The antibody Fv covers one flank of an HMA domain-containing protein from Brevundimonas: a helix, the loop that follows it and the neighbouring strands, where exposed hydrophobic side chains sit among charged ones.

Target: MISLNIPKIRCGGCVASVEKAVLSVDPAARITADVPARRVEVETTATAQSLSDALAAAGYPVQEN

Starting Fv: VH: QVQLVQSGAEVKKPGSSVKVSCKASGGSIINAKISWVRQAPGQGLEWMGWIILIIDKTNYAQKFQGRVIITADESSNTAYMELNSLKSEDTAVYYCAKKPQLPLPSSGSRDPRYEVIWGQGTMVTVSS VL: DIVLTQTPLSLPVSLGDQASISCRSSQSLLESNGLTYLHWYLQKPGQSPKLLIYKVSNRQSGVPDRFSGSGSGTDFTLKISRVEAEDLGVYFCSQDVHKHPPTFGAGTKLELK

Folding the sequences together gives this model.
Amino acid sequence: MISLNIPKIRCGGCVASVEKAVLSVDPAARITADVPARRVEVETTATAQSLSDALAAAGYPVQEN
Amino acid sequence: QVQLVQSGAEVKKPGSSVKVSCKASGGSIINAKISWVRQAPGQGLEWMGWIILIIDKTNYAQKFQGRVIITADESSNTAYMELNSLKSEDTAVYYCAKKPQLPLPSSGSRDPRYEVIWGQGTMVTVSS
Amino acid sequence: DIVLTQTPLSLPVSLGDQASISCRSSQSLLESNGLTYLHWYLQKPGQSPKLLIYKVSNRQSGVPDRFSGSGSGTDFTLKISRVEAEDLGVYFCSQDVHKHPPTFGAGTKLELK
Repeated sequence: MISLNIPKIRCGGCVASVEKAVLSVDPAARITADVPARRVEVETTATAQSLSDALAAAGYPVQEN
Repeated sequence: QVQLVQSGAEVKKPGSSVKVSCKASGGSIINAKISWVRQAPGQGLEWMGWIILIIDKTNYAQKFQGRVIITADESSNTAYMELNSLKSEDTAVYYCAKKPQLPLPSSGSRDPRYEVIWGQGTMVTVSS
Repeated sequence: DIVLTQTPLSLPVSLGDQASISCRSSQSLLESNGLTYLHWYLQKPGQSPKLLIYKVSNRQSGVPDRFSGSGSGTDFTLKISRVEAEDLGVYFCSQDVHKHPPTFGAGTKLELK
């Protein structure tokens, strides 16, 4: 399970774009989002780095806390 | 609630084609992974392929490669499975199944990533 | 393809019995993320399959706690502590290990003696 903080998630449209980026890396990924917390949980065999790179390229950079 | 409603039973001759529809209600198919699985009478389940519309990607089981075409139409919220060059051994119930979209977290303890929705099944009979 | 072998193929029981169903895979179902992608379905006559247990031991919403799953690697077990009439039907194990096509066991028919 990979937990990602994505400050730019503000609405349902943002979640769809994040989901697209994650699924482009791993089509078998299973994703949940907590929009108020700006956080996404990803069950995947992909690395956190590969997800972060794809998300940044899609305009949704992951923030370290 | 999300539901998947499939098209009705079909009787086909060998060599023909069938196209089964799977219409979603209560949720969009654009973000979903729609899988197609069949079950011959008295037998187990056999995965045929899936489509993920938002990434424009399909994946077919090798056994069906070249005979199966899986598509989806966002405007009608419907997925389709077409099987060509039908043989008697293609007689089966055909199911679509949808992995959940990104659900909002709930106060419940279950994992929403595993709430898979199945269609009711479509019987396709291939006989001469 | 990953082969799943279920035993027994038919399991006659009386109501109230404990039932145990085995599923063995041709290779490990453990992924690099530490998760094991083995699932159990129940299919009642005339119905679509229904997910009971995911990732070895997790009960799906609405599944009674008399159902339990266990195992690791290549050997897995589904147990029903006290069989009820609504539990009758065919049980399938399945796997969806990453980069492999999903496959299913041949099924175990749980039926009255």

Every structure and binding effect here is computed, not measured. Numbering is sequential along each chain; binder residues carry VH or VL, and unprefixed residues are the target's. Each mutant is built on the incumbent, the best design so far, and its substitutions are kept only if it ranks higher.

## Mutant 1

VH Leu102 to Phe and VH Pro105 to Arg alter CDR-H3 contacts with Val15, Glu19 and Asp34; VL Asn33 to Ser and VL Leu35 to Tyr alter CDR-L1 contacts with Thr44 and Glu43. Together they render the Fv far less potent in predicted binding. The phenylalanine reaches more hydrophobic surface, but hydrogen bonds to Thr44, Glu19, Pro27 and Arg30 disappear, perhaps outweighing that.

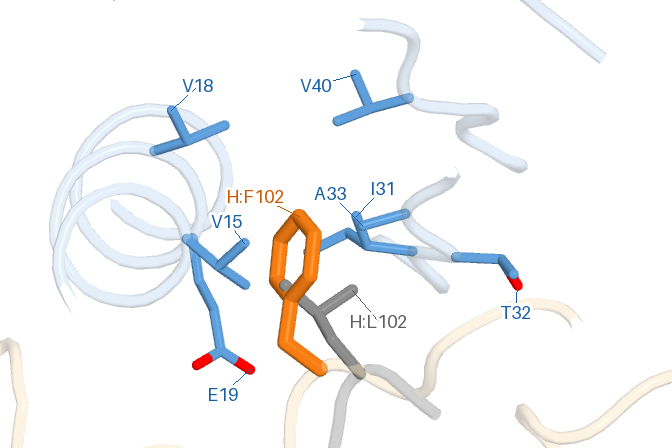
VH Leu102 to Phe near Val15 and Ile31, with the old side chain gray, the new orange and target residues blue. In every panel, a dashed line is a polar contact in that particular model; the text goes by what most predictions agree on, which may be fewer bonds.

## Mutant 2

VH Ile55 to Val shortens a CDR-H2 contact with Lys20 and Leu23, while VL Leu35 to Asp and VL Lys55 to Arg change two partners of Glu43. The set is predicted to underperform the incumbent badly. Valine and arginine preserve their contacts, so suspicion falls on the aspartate, whose negative charge sits beside Glu43.

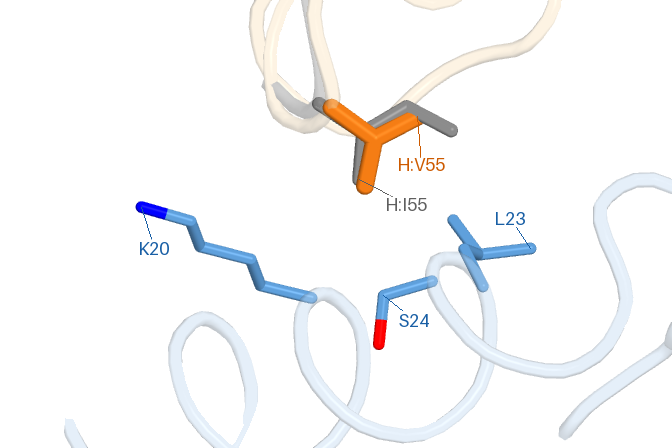
VH Ile55 to Val beside Lys20, Leu23 and Ser24.

## Mutant 3

VH Ile54 to Asp, VH Leu102 to Tyr, VH Leu104 to Met and VL Leu35 to Arg replace aliphatic residues at Lys20, Val15, Ala33 and Glu43, respectively. With these, the Fv likely ranks far below the incumbent. The complex cannot be modelled reliably, so contacts offer no explanation.

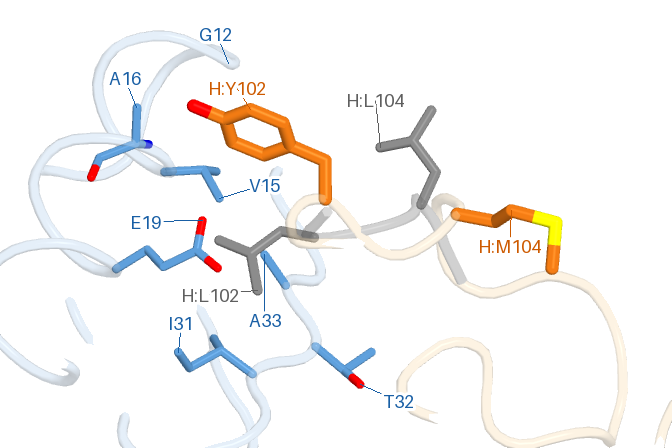
VH Leu102 to Tyr and VH Leu104 to Met near Val15 and Ala33.

## Mutant 4

VH Ile54 to Tyr and VH Lys57 to Arg change residues on Lys20 and Pro27; VL Ser32 to Arg and VL Leu35 to Ile change those by Thr45 and Glu43. Versus the incumbent, predicted binding is far worse. The tyrosine adds Leu23 and VL Arg32 bonds to the Thr45 backbone, but looser contact with Pro27 and a lost hydrogen bond to Glu19 may cost more.

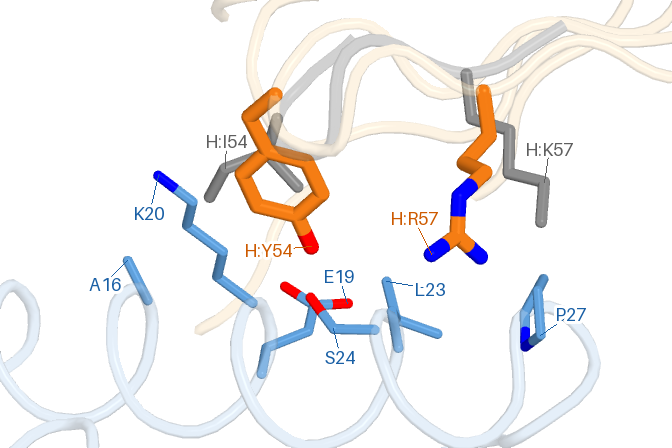
VH Ile54 to Tyr and VH Lys57 to Arg along Lys20, Leu23 and Pro27.

## Mutant 5

VH Leu104 to Ile and VH Pro112 to Phe replace residues grazing Ala33 and Thr32, and VH Asp111 to Ser replaces an acid near Glu43. They render the Fv more potent in predicted binding and are kept. Isoleucine lies against Ala33 and Asp34, phenylalanine meets Met1, and CDR-H3 gains hydrogen bonds to Arg30 and Ile31. Closer fit and relieved repulsion plausibly both contribute.

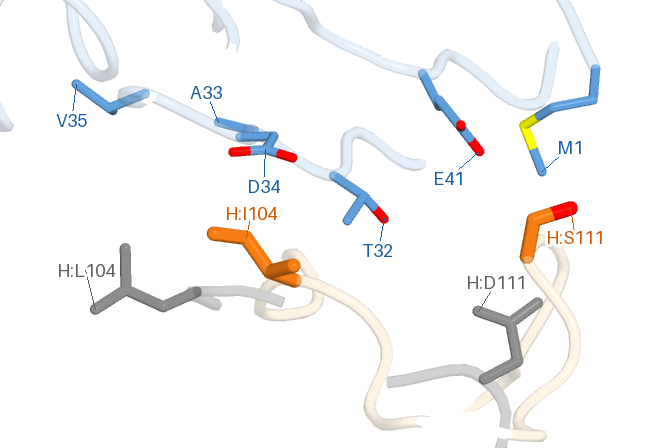
VH Leu104 to Ile and VH Asp111 to Ser near Ala33, Asp34 and Glu41.

## Mutant 6

VH Ile54 to Leu and VH Lys57 to Tyr alter contacts with Ala16, Lys20 and Pro27; VH Leu102 to Thr and VH Tyr114 to Leu change residues brushing Arg30. This set falls far short of the incumbent in the prediction. Packing against Ala16, Ser24, Asp34 and Thr44 is lost, suggesting a general loosening.

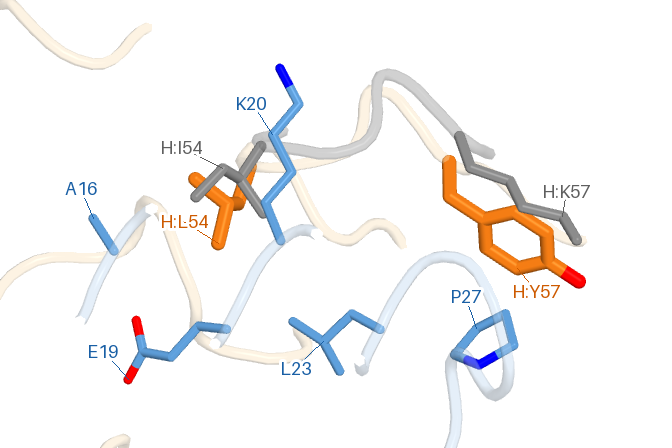
VH Ile54 to Leu and VH Lys57 to Tyr near Lys20 and Pro27.

## Mutant 7

VH Pro103 to Gly and VH Arg113 to Glu replace residues skimming Thr32 and Glu43, alongside VL Leu35 to Ile, against Glu43. With these, the Fv likely ranks below the incumbent. Glycine pairs with the backbone of Ile31 and Ala33, but VH Asn31 and VH Gln101 lose their hydrogen bonds to Glu19 and Ile31, possibly a poor trade.

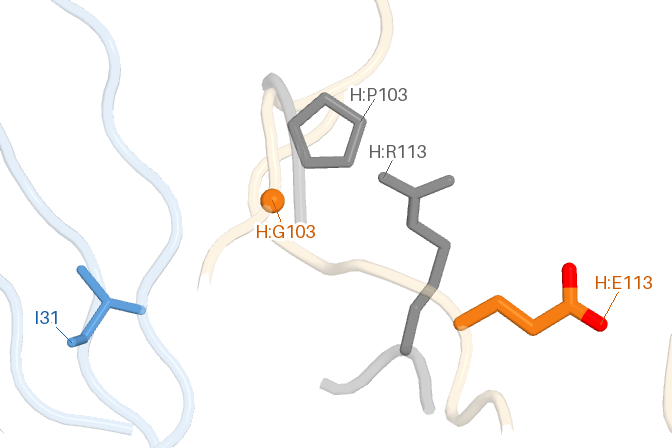
VH Pro103 to Gly and VH Arg113 to Glu, with Ile31.

## Mutant 8

VH Asn31 to His and VH Gln101 to Asn change those partners of Glu19 and Ile31; VH Pro103 to Gly and VH Glu115 to Lys change marginal contacts with Thr32 and Arg30. Versus the incumbent, this mutant is predicted to bind better, and replaces it. Histidine and asparagine both hydrogen-bond to Glu19, while asparagine and glycine pair with the Ile31 backbone. Holding helix and strand together probably helps.

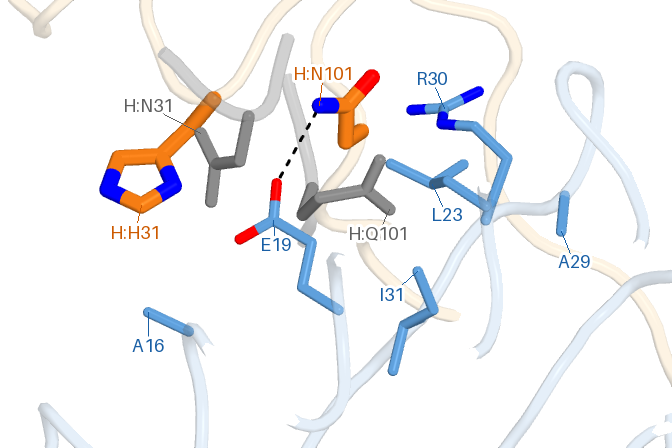
VH Gln101 to Asn and VH Asn31 to His near Glu19 and Ile31.

## Mutant 9

VH Ile52 to Val, VH Arg113 to Glu and VL Leu35 to Ile affect contacts with Pro27, Arg30 and Glu43, respectively. They leave predicted binding neither stronger nor weaker, and are dropped. Valine recedes from Pro27, but its neighbours move in and may compensate. The other two contacts persist, that with Arg30 through the binder's backbone.

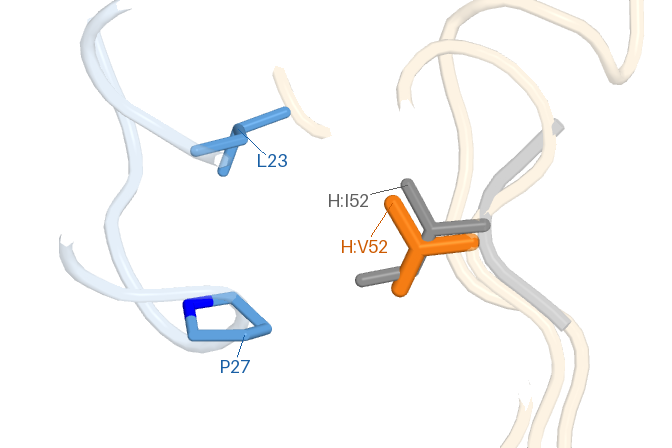
VH Ile52 to Val beside Leu23 and Pro27.

## Mutant 10

VH Pro100 to Asp and VH Arg113 to Glu change residues whose backbones bond to Arg30. They come with VL Leu35 to Ile, on Glu43, and VL Asp96 to Glu, without a steady partner. The set is predicted to outperform the incumbent and is carried forward. VH Gly103 adds a backbone bond to Ala33, and VH Arg110 settles against Glu41. The new acids make little contact, so they may act through loop shape or longer-range attraction to Arg30.

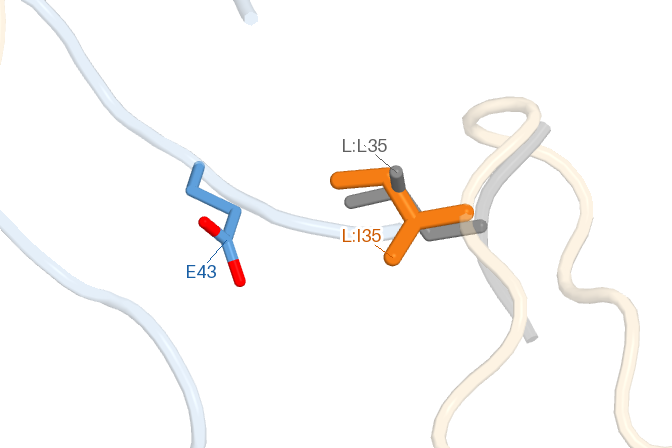
VL Leu35 to Ile beside Glu43.

## Mutant 11

VH Lys33 to Leu sits near Pro27; VH Asn101 to Phe, VH Gly103 to Tyr and VH Arg110 to Lys change partners of Glu19, the strand backbone and Glu41. With these, the Fv likely ranks far below the incumbent. Backbone pairing survives, but phenylalanine cannot hydrogen-bond to Glu19 and lysine abandons the Glu41 salt bridge; either loss could matter.

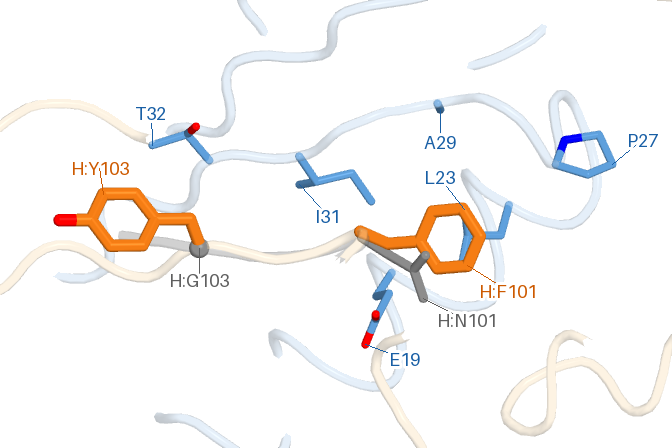
VH Asn101 to Phe and VH Gly103 to Tyr near Glu19 and Ile31.

## Mutant 12

VH Ser111 to Glu sits by Met1, VH Phe112 to Pro and VH Tyr114 to Phe change rings on Arg30, and VL Tyr37 to Phe changes a hydrogen-bond donor to Glu43. Versus the incumbent, modelled binding is worse. Glu43 loses that bond and acquires an acidic neighbour, while proline hardly reaches the strand, all plausible penalties.

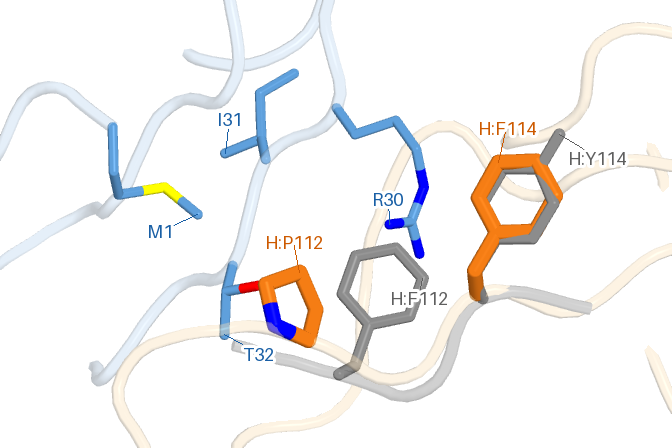
VH Phe112 to Pro and VH Tyr114 to Phe near Arg30 and Thr32.

## Mutant 13

VH Gly103 to Ala, VH Pro105 to Asp and VH Ser111 to Glu lie along Ile31 through Asp34; VL Asn33 to Phe replaces the amide bonded to Thr44. They render the Fv much less potent in predicted binding. Strand pairing persists and the ring finds packing, but lost hydrogen bonds to Thr44 and Arg30 may be decisive.

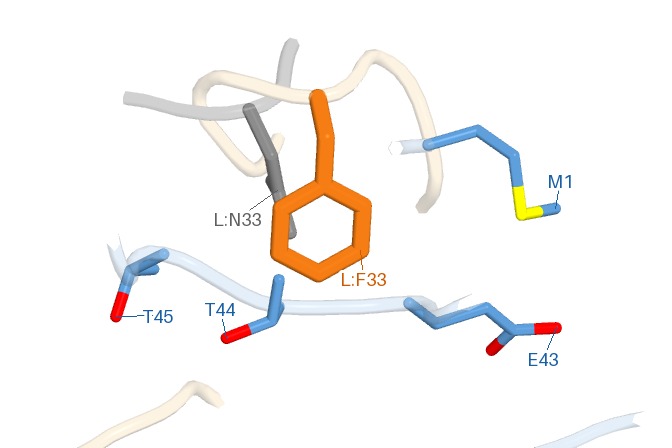
VL Asn33 to Phe beside Glu43, Thr44 and Thr45.

## Mutant 14

VH Phe112 to Lys and VH Tyr114 to Lys replace the rings on Arg30; VL Ser32 to Asp and VL Asn33 to Ser change neighbours of Thr45 and Thr44. The set is expected to underperform the incumbent by a wide margin. Neither lysine engages firmly, perhaps because Arg30 repels them, and the Thr44 hydrogen bond and Glu41 salt bridge vanish.

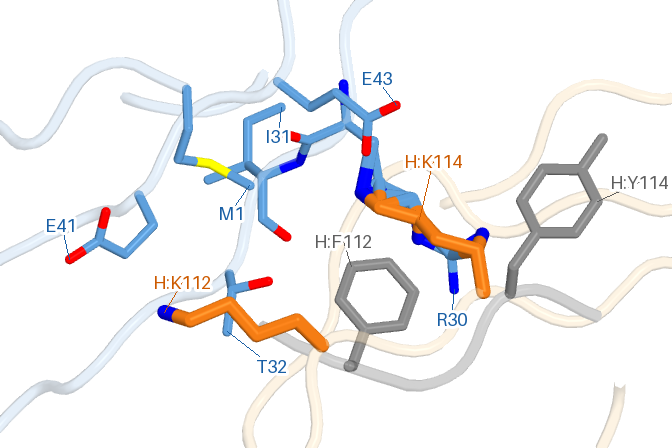
VH Phe112 to Lys and VH Tyr114 to Lys near Arg30 and Thr32.

## Mutant 15

VH His31 to Tyr, VH Ile54 to Val and VH Asn101 to Gln all change contacts with Glu19; VL Lys55 to Met replaces Glu43's salt-bridge partner. With these, the Fv likely ranks below the incumbent. Glutamine turns to the Pro27 and Ala29 backbone, and valine retains only Lys20. Losing the salt bridge and both Glu19 hydrogen bonds probably hurts.

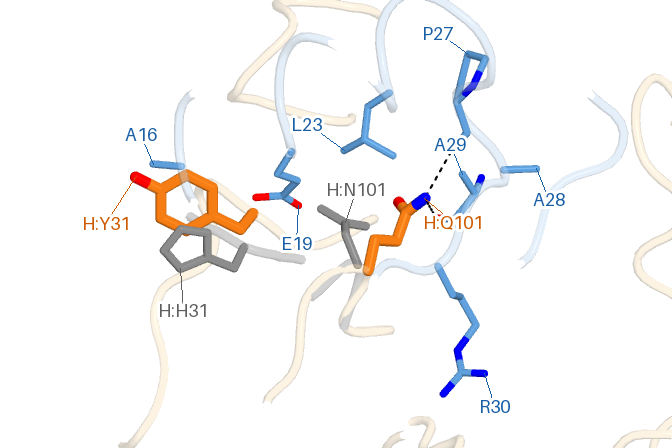
VH Asn101 to Gln and VH His31 to Tyr near Glu19 and Pro27.

## Mutant 16

VH Ile52 to Leu, VH Ile54 to Phe and VH Leu102 to Ala alter packing on Pro27 and the helix; VH Gly103 to Thr changes a strand-pairing residue. Versus the incumbent, computed binding is far worse. Alanine no longer reaches Val15 or Ile31, which may be costly alongside the loss of a Glu19 hydrogen bond and the Glu41 salt bridge.

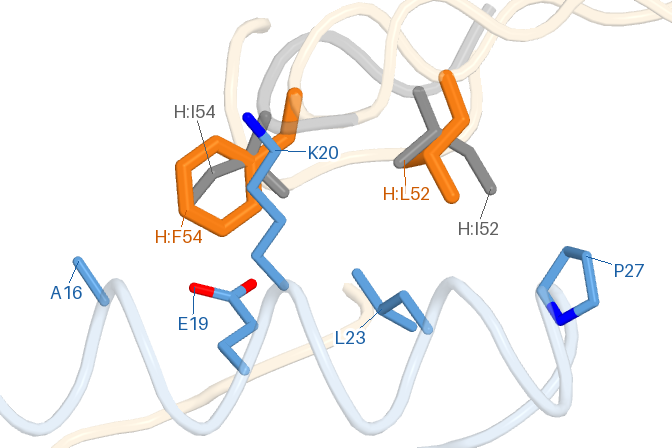
VH Ile54 to Phe and VH Ile52 to Leu along Lys20, Leu23 and Pro27.

## Mutant 17

VH Asn101 to His, VH Gly103 to Tyr, VH Arg110 to Lys and VH Ser111 to Tyr change residues at Glu19, Ile31, Glu41 and Met1, respectively. They leave predicted potency about level, so the incumbent stays. Histidine keeps the Glu19 hydrogen bond, and lysine bridges to Asp34. Mutant 11 shares two of these substitutions, suggesting that its trouble lies with VH Phe101 or VH Leu33, unless VH Tyr111 compensates here.

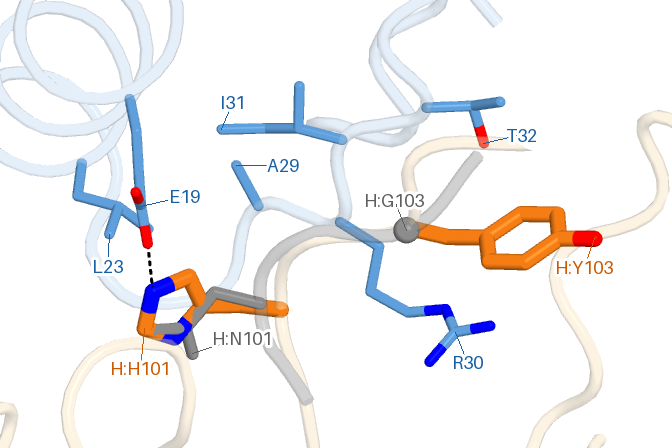
VH Asn101 to His and VH Gly103 to Tyr near Glu19 and Ile31.

## What the target wants

The best design is mutant 10, which inherits the substitutions of mutants 5 and 8. Its interface is confidently modelled, and it is predicted to bind far better than the start.

Final Fv: VH: QVQLVQSGAEVKKPGSSVKVSCKASGGSIIHAKISWVRQAPGQGLEWMGWIILIIDKTNYAQKFQGRVIITADESSNTAYMELNSLKSEDTAVYYCAKKDNLGIPSSGSRSFEYKVIWGQGTMVTVSS VL: DIVLTQTPLSLPVSLGDQASISCRSSQSLLESNGITYLHWYLQKPGQSPKLLIYKVSNRQSGVPDRFSGSGSGTDFTLKISRVEAEDLGVYFCSQEVHKHPPTFGAGTKLELK

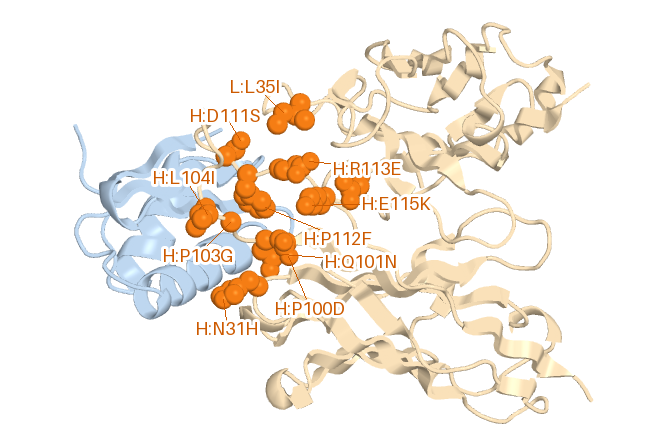
The final complex, with the target pale blue, the Fv pale orange and substituted side chains as orange spheres.

Substitutions always come in groups, so individual preferences are inferences. On the helix, the predictions favor hydrogen-bond donors for Glu19, histidine at VH 31 and asparagine or histidine at VH 101. Around them, hydrophobic VH Trp50, VH Ile52, VH Ile54, VH Ile55 and VH Leu102 cover the surface from Val15 to Pro27.

Along the strand, they favor backbone pairing with Ile31 and Ala33 through VH 103, where glycine serves but seems not to be essential, and aromatic rings at VH 112 and VH 114 against Arg30. Beyond it, Glu43 suits an aliphatic VL 35, a hydroxyl at VL 37 and a positive VL 55, while VL Asn33 holds the Thr44 backbone.

The predictions disfavor acids at VL 35 or VH 111 near Glu43, lysines replacing the rings on Arg30, small side chains at VH 102, and extra packing bought by giving up hydrogen bonds to Glu19 or Thr44.